The target is a WGR domain-containing protein from Auritidibacter.

Target sequence: MLTVSIIRAYFCPEDSTRPTHYREAWWDEDQHEFVVHYGKVGATGVDTAEKLEDCAQAEALLSGFSQQCTEDGYQPIDPAEMEQLQITYTLRGTEPSDVESHQAQTLATLTTRELAWRGLGEADSPVLNAGAFTIAVATVHPGRSREIIPTVVKAAGVQASKVTVRKTNA

Starting minibinder: MKRRRRIRYNLMKYGLHPTVILIILLKLAELFAQMDDDEDVTDEEIQAIAEQYGEELKPLNEELQAQ

Backbone model:
């Protein structure tokens, strides 16, 4: 049984404090495709895909992808070791409405989509605290990630005045 | 929000070992990620580039197939 997961690895040159390039690969079960996504951190990069009839071949390709990344100087980065941002969505009251809960989930989902597409990071599910949803974001580049968040806030239908973003120490 | 273009191949039908296919997919992803947005290539040109990588990797493919 092939589980759906993304393998991600980063290249950090010796003279850089941050990764400059990313690679990721996954098995797209719906399309029966093995997909490789590559780019410069901050840029959306390119998908290349191979149609596979046998999912056992996808497992071999995923394993080979990890090995090739290591050989090429790419390494995974544990999200817990990344820099962290926190998005806070302030609610009208102490309990969220159904609309506010949906908006918080949309905000988290869109943040992950926009950041992952650029090799920048990903967001966790929203966590309810009294009067607010908080969304943790793990990122390799907090400045560039912060620049994307206003666009995501607008797309989620959330008023900008209700959203704050701060860098947190993990 | 933009959706990224996915460039699709079917290299398995040419009998290439999965490791060789992986290497070609990575080379193509790296090549196209370095191209400017106004440097469009046709599907036929992309296929020819993939076949050229396959020719360069032919010795490796033959070695892996012999195992």
């Amino acid at each position: 049984m092939l589980t759906v997961s993304i393998i991600r690895a980063y290249f950090c040159p010796e003279d850089s404090t941050r990764p400059t390039h990313y690679r990721e690969a996954w098995w797209d079960e719906d399309q029966h495709e093995f997909v490789v996504h590559y780019g410069k951190v901050g840029a959306t990069g390119v998908d290349t895909a191979e149609k596979l009839e046998d999912c056992a071949q996808a497992e071999a390709l995923l394993s080979g992808f990890s090995q090739q990344c290591t050989e090429d100087g790419y390494q995974p980065i544990d999200p817990a070791e990344m820099e962290q941002l926190q998005i806070t969505y302030t609610l009208r009251g102490t309990e969220p409405s159904d609309v506010e809960s949906h908006q918080a989930q949309t905000l988290a989902t869109l943040t992950t989509r926009e950041l992952a597409w650029r090799g920048l990071g990903e967001a966790d599910s929203p966590v309810l605290n009294a009067g607010a949803f908080t969304i943790a974001v793990a990122t390799v580049h907090p400045g560039r990630s912060r620049e994307i968040i206003p666009t995501v806030v607008k797309a989620a239908g959330v008023q900008a005045s209700k959203v704050t973003v701060r860098k947190t120490n993990a | 929000m933009k959706r990224r273009r996915r460039i699709r191949y079917n290299l398995m039908k040419y009998g290439l070992h999965p490791t060789v296919i992986l290497i070609i997919l990575l080379k193509l992803a790296e090549l196209f990620a370095q191209m400017d947005d106004d440097e469009d290539v046709t599907d036929e040109e992309i296929q020819a580039i993939a076949e050229q990588y396959g020719e360069e990797l032919k010795p490796l493919n033959e070695e892996l197939q012999a195992q």

All structures and binding changes here are computed predictions, not laboratory measurements.

The first candidate is L22V, in the binder's first helix, where Leu22 rests against the target's Phe34, Gly64 and Phe65. With L22V, the predicted interaction is reinforced, and this becomes the current lead. Valine keeps those partners and adds Leu61, while binder Pro18, Ile21 and Leu25 pick up target Ala60, Leu61 and Val36, respectively. The shorter side chain probably lets the helix settle closer to this hydrophobic patch.

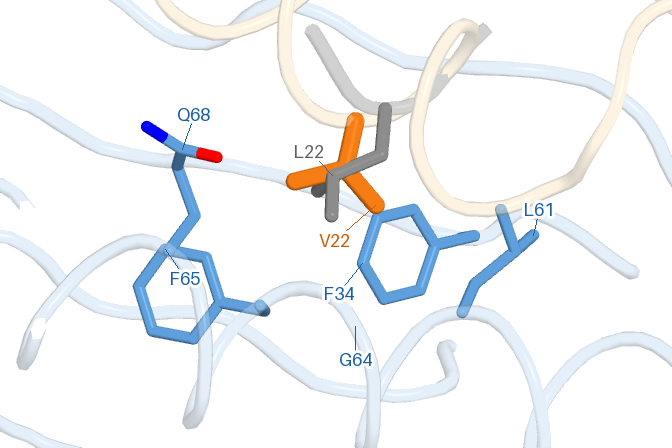
L22V beside target Phe34, Leu61, Gly64 and Phe65, with the old side chain gray, the new one orange and target residues blue. Only one of the repeated predictions is pictured each time, with dashes for its possible hydrogen bonds; the text counts only contacts that most of the models share.

N10D changes a loop asparagine that only grazes target Glu50. As far as predicted binding goes, N10D is neutral, and the current lead stays. The aspartate puts a negative charge near Glu50, but perhaps sits too peripherally for the repulsion to matter.

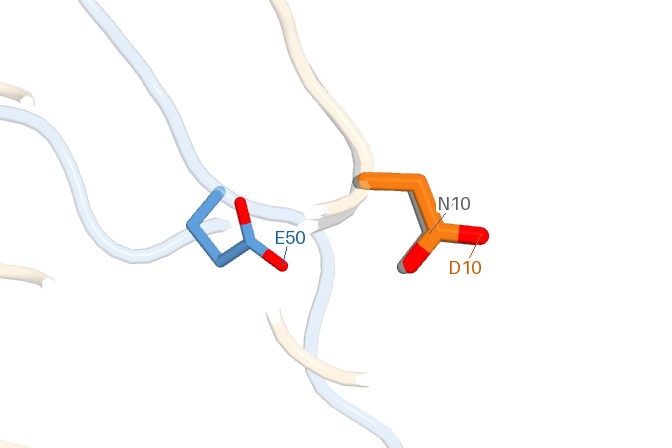
N10D near target Glu50.

Y9I falls in the binder's strand, where Tyr9 pairs backbone to backbone with target Ala49. Were the binder to take on Y9I, the expected result would be a large improvement in binding, so it joins L22V in the current lead. The hydrogen bonding to Ala49 persists, and binder Ile7 now meets target Val46. That hardly explains so large a gain, though isoleucine, being beta-branched, may better hold the extended shape that strand pairing needs.

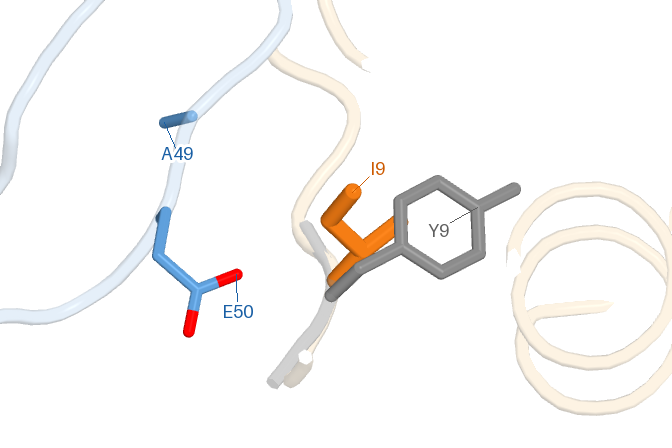
Y9I with target Ala49 and Glu50.

T19R replaces a helix threonine lying just within reach of target Gly64 and Gln68. The takeaway for T19R is that modelled binding holds steady, so threonine stays. Arginine lies against Gly64 and Gln67, hydrogen-bonds to Gln67 and Gln68, and forms a salt bridge with target Glu71, while binder Leu26 loses Gln68. The cost of ordering and desolvating a long, charged side chain may cancel the gains.

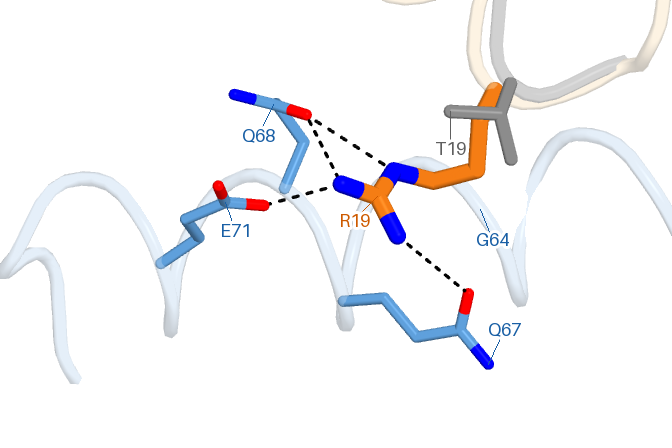
T19R with target Gly64, Gln67, Gln68 and Glu71.

K2H sits in the binder's N-terminal loop, where Lys2 brushes target Trp117. The interaction made by the K2H variant is predicted to keep the strength of the current lead, which stands. Histidine packs against Trp117, but binder Met1 loses target Val152 and binder Arg4 loses its hydrogen bond to target His37, plausibly an even trade.

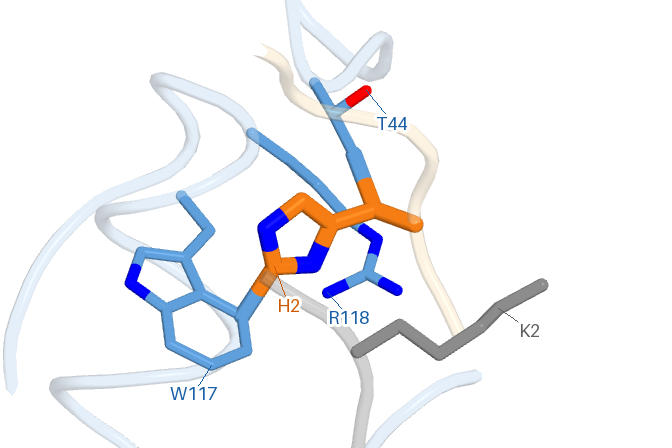
K2H near target Thr44, Trp117 and Arg118, with the old binder laid onto the new pose.

In the same loop, R5N replaces an arginine in marginal contact with target Asp47. Should R5N be adopted, the target would be held about equally tightly in the prediction, so it is left out. Asparagine is just as marginal. Binder Arg4 loses its salt bridge to Asp47 and binder Leu26 parts from target Gln68, suggesting that neither contact is essential.

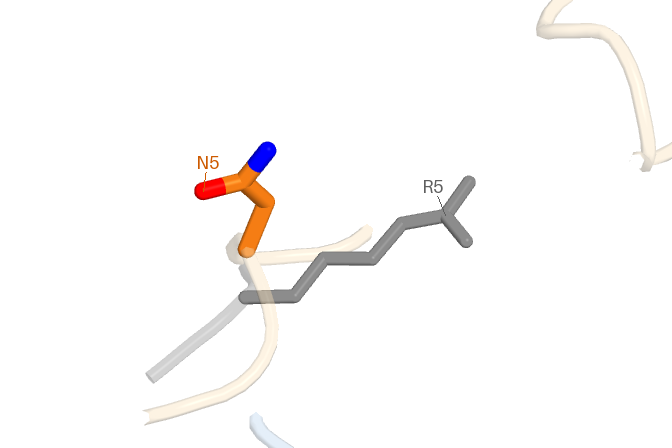
R5N, with no target residue close enough to draw.

D38Y alters a binder loop aspartate that has no consistent partner on the target. Due to D38Y, the computed interaction is reinforced, and the current lead now carries L22V+Y9I+D38Y. The new ring lies against target Val46, and covering that nonpolar side chain is a likely source of the gain. The binder's N-terminus also shifts: Arg3 reaches target Trp117, while Met1 and Arg4 let go of target Val152 and His37.

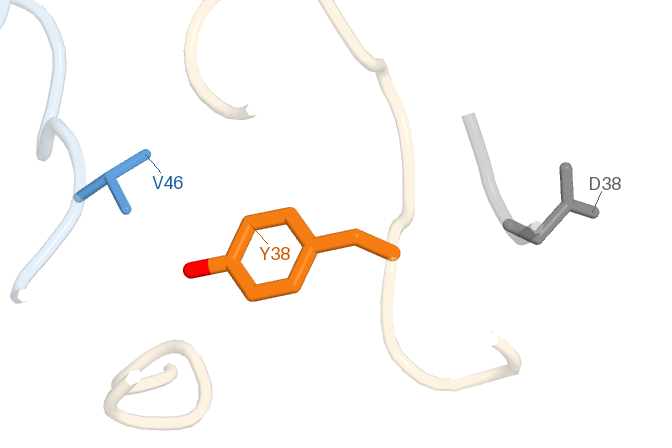
D38Y near target Val46, with the old binder laid onto the new pose.

A33R lengthens a helix alanine that touches the target's own Tyr38. For predicted binding, A33R is neutral and is not kept. Arginine extends along target Tyr38, Gly39 and Lys40. Binder Glu30 gains a hydrogen bond to that tyrosine, and binder Ile9 adds contact with target Glu50 and backbone pairing with Lys51. Placing a positive charge beside Lys40 may offset all this.

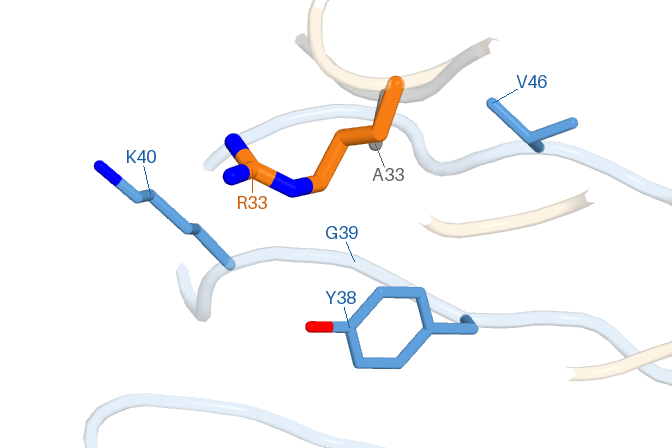
A33R with target Tyr38, Gly39, Lys40 and Val46.

E30A trims a helix glutamate that forms a salt bridge with target Arg23 and leans on target Tyr38. Were the binder to take on E30A, we would expect essentially no change in binding, so Glu30 remains. Alanine still touches the tyrosine but gives up the salt bridge. Such ion pairs often barely repay their desolvation, which may be the case here.

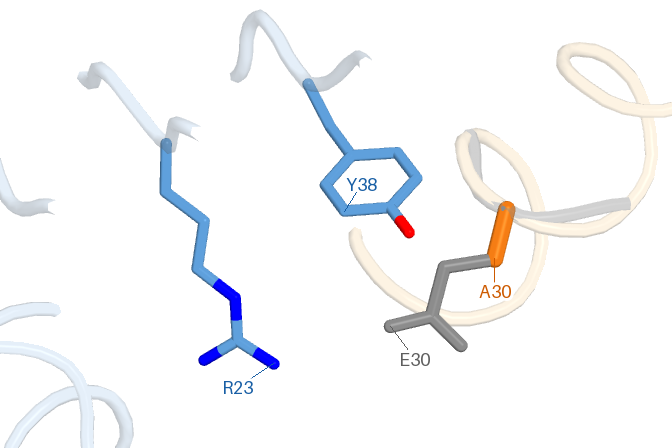
E30A with target Arg23 and Tyr38.

M1Y changes the binder's first residue, which rests on target Glu114. Here the takeaway is that predicted binding holds steady, and methionine stays. Tyrosine reaches target Trp117 as well as Glu114, but a chain end is probably too mobile to profit from it.

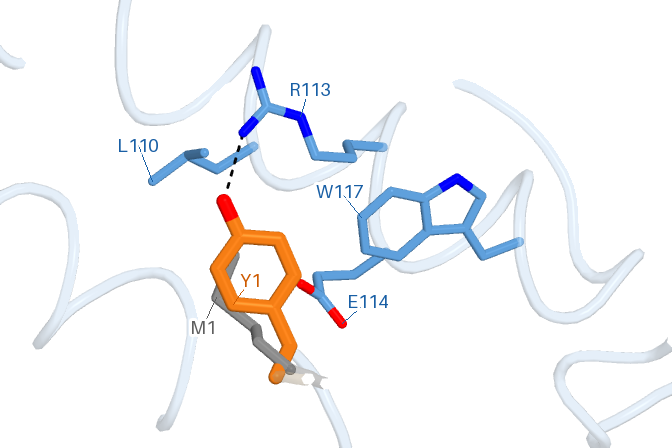
M1Y with target Leu110, Arg113, Glu114 and Trp117.

I21L moves the branch point of a helix side chain that contacts target Glu50 and Leu61. The I21L variant's modelled interaction matches the strength of the current lead without displacing it. Leucine meets the same residues, so this spot apparently accepts either aliphatic shape.

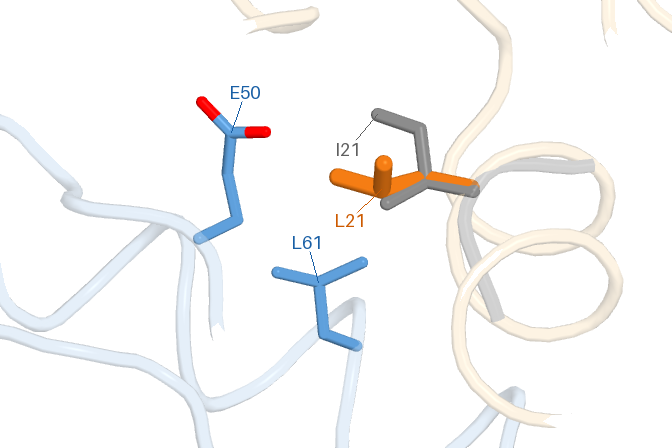
I21L with target Glu50 and Leu61.

L11Q makes a polar residue of the loop leucine whose backbone hydrogen-bonds to target Glu50. Should L11Q be adopted, the target is expected to be held about as tightly, and leucine is retained. Glutamine makes the same bond, presumably because a main-chain interaction asks little of the side chain.

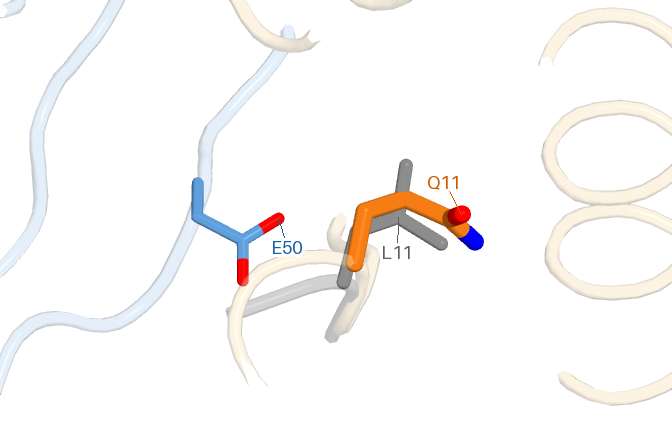
L11Q near target Glu50.

P18F puts an aromatic ring early in the first helix, where proline sits against target Ala60 and Leu61. With P18F, the predicted interaction is undisturbed, and proline stays. Phenylalanine keeps both partners and adds target Gln57, but binder Val22 loses target Phe34. The extra bulk may simply exchange one contact for another.

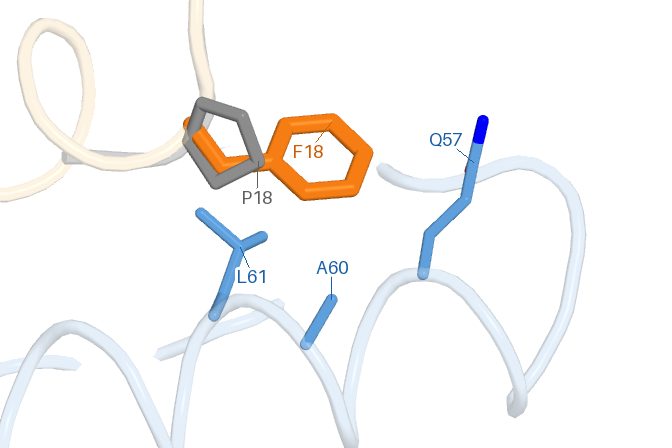
P18F with target Gln57, Ala60 and Leu61.

I9V shortens the strand isoleucine paired with target Ala49. As far as computed binding goes, I9V is neutral, so Ile9 carries on. The backbone pairing survives, although binder Ile21 slips off target Glu50. Valine is also beta-branched, which fits the idea that strand preference is what counts at this position.

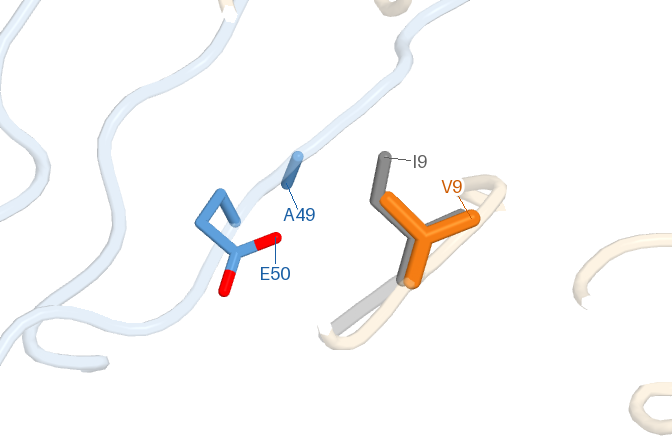
I9V with target Ala49 and Glu50.

M12N replaces a loop methionine that lies across target Glu50, Leu52 and Gln57, its backbone hydrogen-bonded to Glu50. Taking on M12N would bring no appreciable change in predicted binding, and it is set aside. Asparagine keeps the backbone bond, adds hydrogen bonds to Glu50 and the target's Lys51 backbone, and touches Glu53. Binder Ile9 also gains Glu50 and backbone pairing with Lys51, and binder Val22 reaches target Gln68. These additions seem only to compensate for the lost methionine packing.

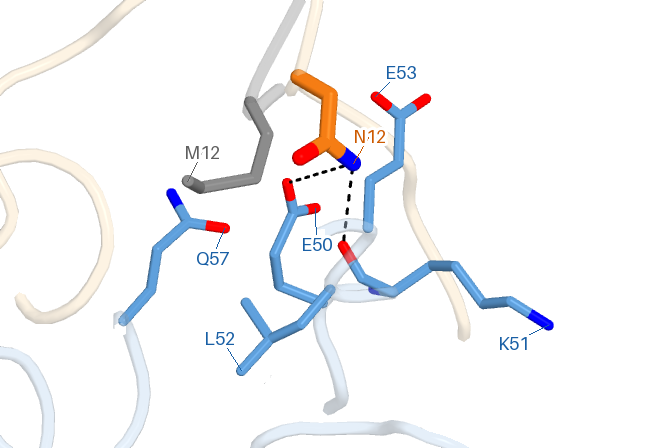
M12N with target Glu50, Lys51, Leu52, Glu53 and Gln57.

M12I puts a branched side chain where that methionine meets target Glu50, Leu52 and Gln57. The takeaway for M12I is that modelled binding holds steady, leaving Met12 in place. Isoleucine keeps the backbone bond and touches Glu50 and Gln57, but not Leu52. Together with the asparagine result, this suggests that the Leu52 contact is dispensable.

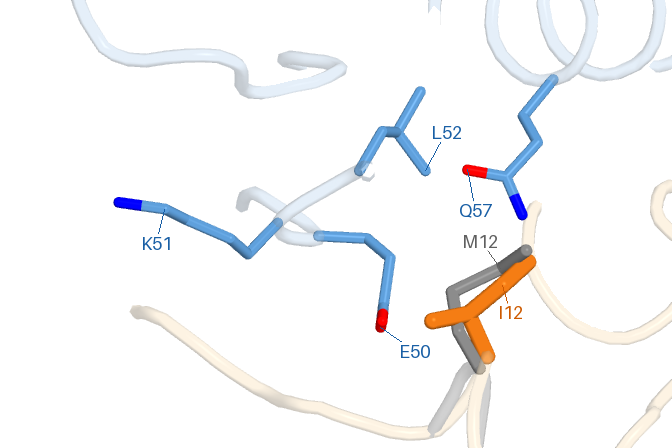
M12I with target Glu50, Lys51, Leu52 and Gln57.

T19S removes a methyl group from the threonine that skims target Gly64 and Gln68. The interaction made by the T19S variant keeps the predicted strength of the current lead, which is unchanged. Serine only brushes Gly64, while binder Leu26 picks up Gln68. With serine, threonine and arginine faring alike, this position probably contributes little.

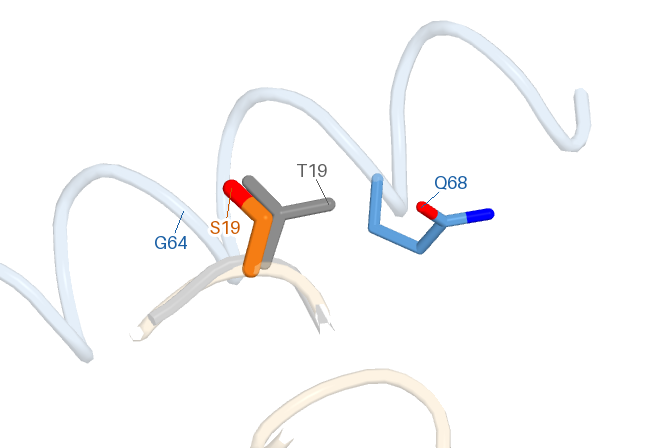
T19S with target Gly64 and Gln68.

N10K brings a positive charge to the loop site where asparagine grazes target Glu50. Should N10K be adopted, the modelled hold on the target would be about equally tight, so Asn10 stays. Lysine hardly engages Glu50, and binder Ile21 loses its contact there. Since neither charge makes a difference, this side chain likely faces mostly solvent.

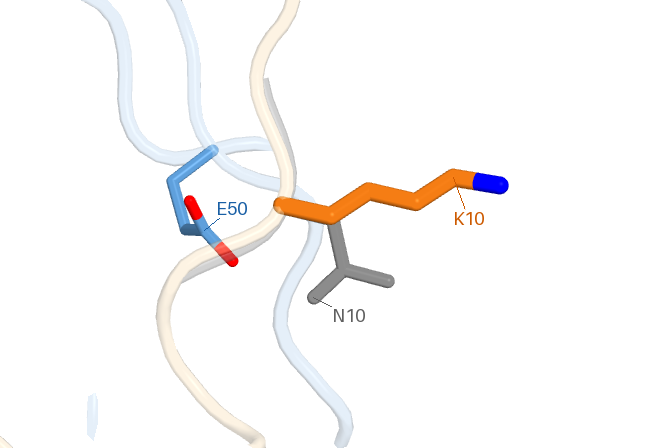
N10K near target Glu50.

Y38F strips the hydroxyl from the binder's Tyr38, which covers target Val46. With Y38F, the computed interaction is undisturbed, and tyrosine is kept. Phenylalanine covers Val46 too, pointing to the ring as the useful part.

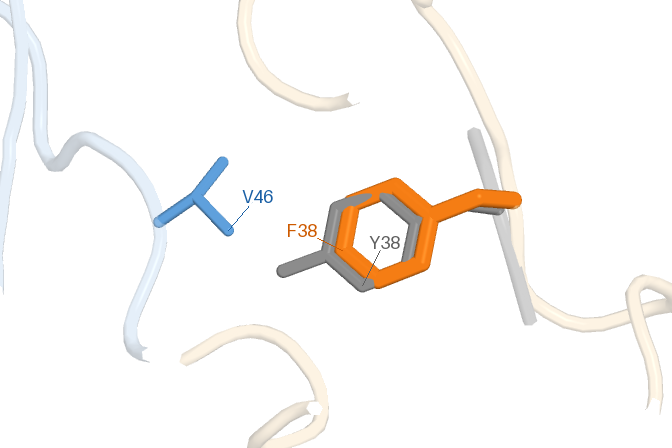
Y38F near target Val46.

The best design overall is L22V+Y9I+D38Y, predicted to bind far better than the start and with a confidently modelled interface.

Final sequence: MKRRRRIRINLMKYGLHPTVIVIILLKLAELFAQMDDYEDVTDEEIQAIAEQYGEELKPLNEELQAQ

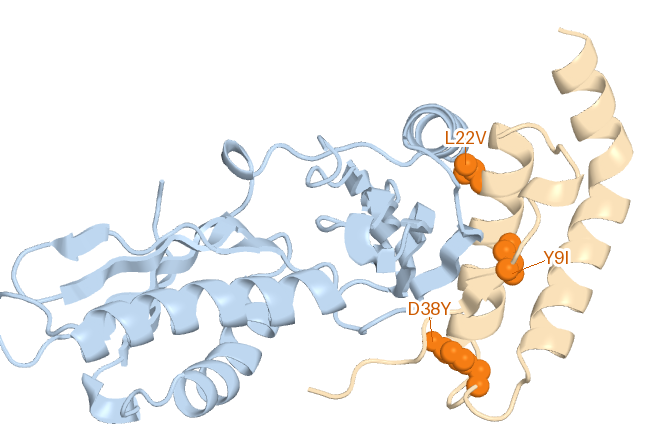
The final complex, with the target pale blue, the binder pale orange and the side chains that differ from the start as orange spheres.

The predictions favor a binder that pairs a strand with this target and lays a helix alongside. Binder Ile7 and Ile9 supply the backbone pairing along target Asp47 and Ala49, and position 9 does best with a beta-branched residue, isoleucine or valine. Nearby, binder Arg3, Arg6 and Arg8 meet the acidic cluster of target Asp28, Glu33 and Asp47, though no candidate tests them. On the helix, compact valine is preferred at position 22, facing target Phe34, Leu61, Gly64 and Phe65, with aliphatic neighbours at 21, 25 and 26 completing the surface. Binder position 38 favors an aromatic ring over target Val46.

The choices to avoid, by these predictions, are tyrosine at binder position 9, leucine at 22 and aspartate at 38. Nor do they reward adding contacts for their own sake: new charges at 10, 19 or 33 and rings at 1, 2 or 18 leave expected binding about where it is.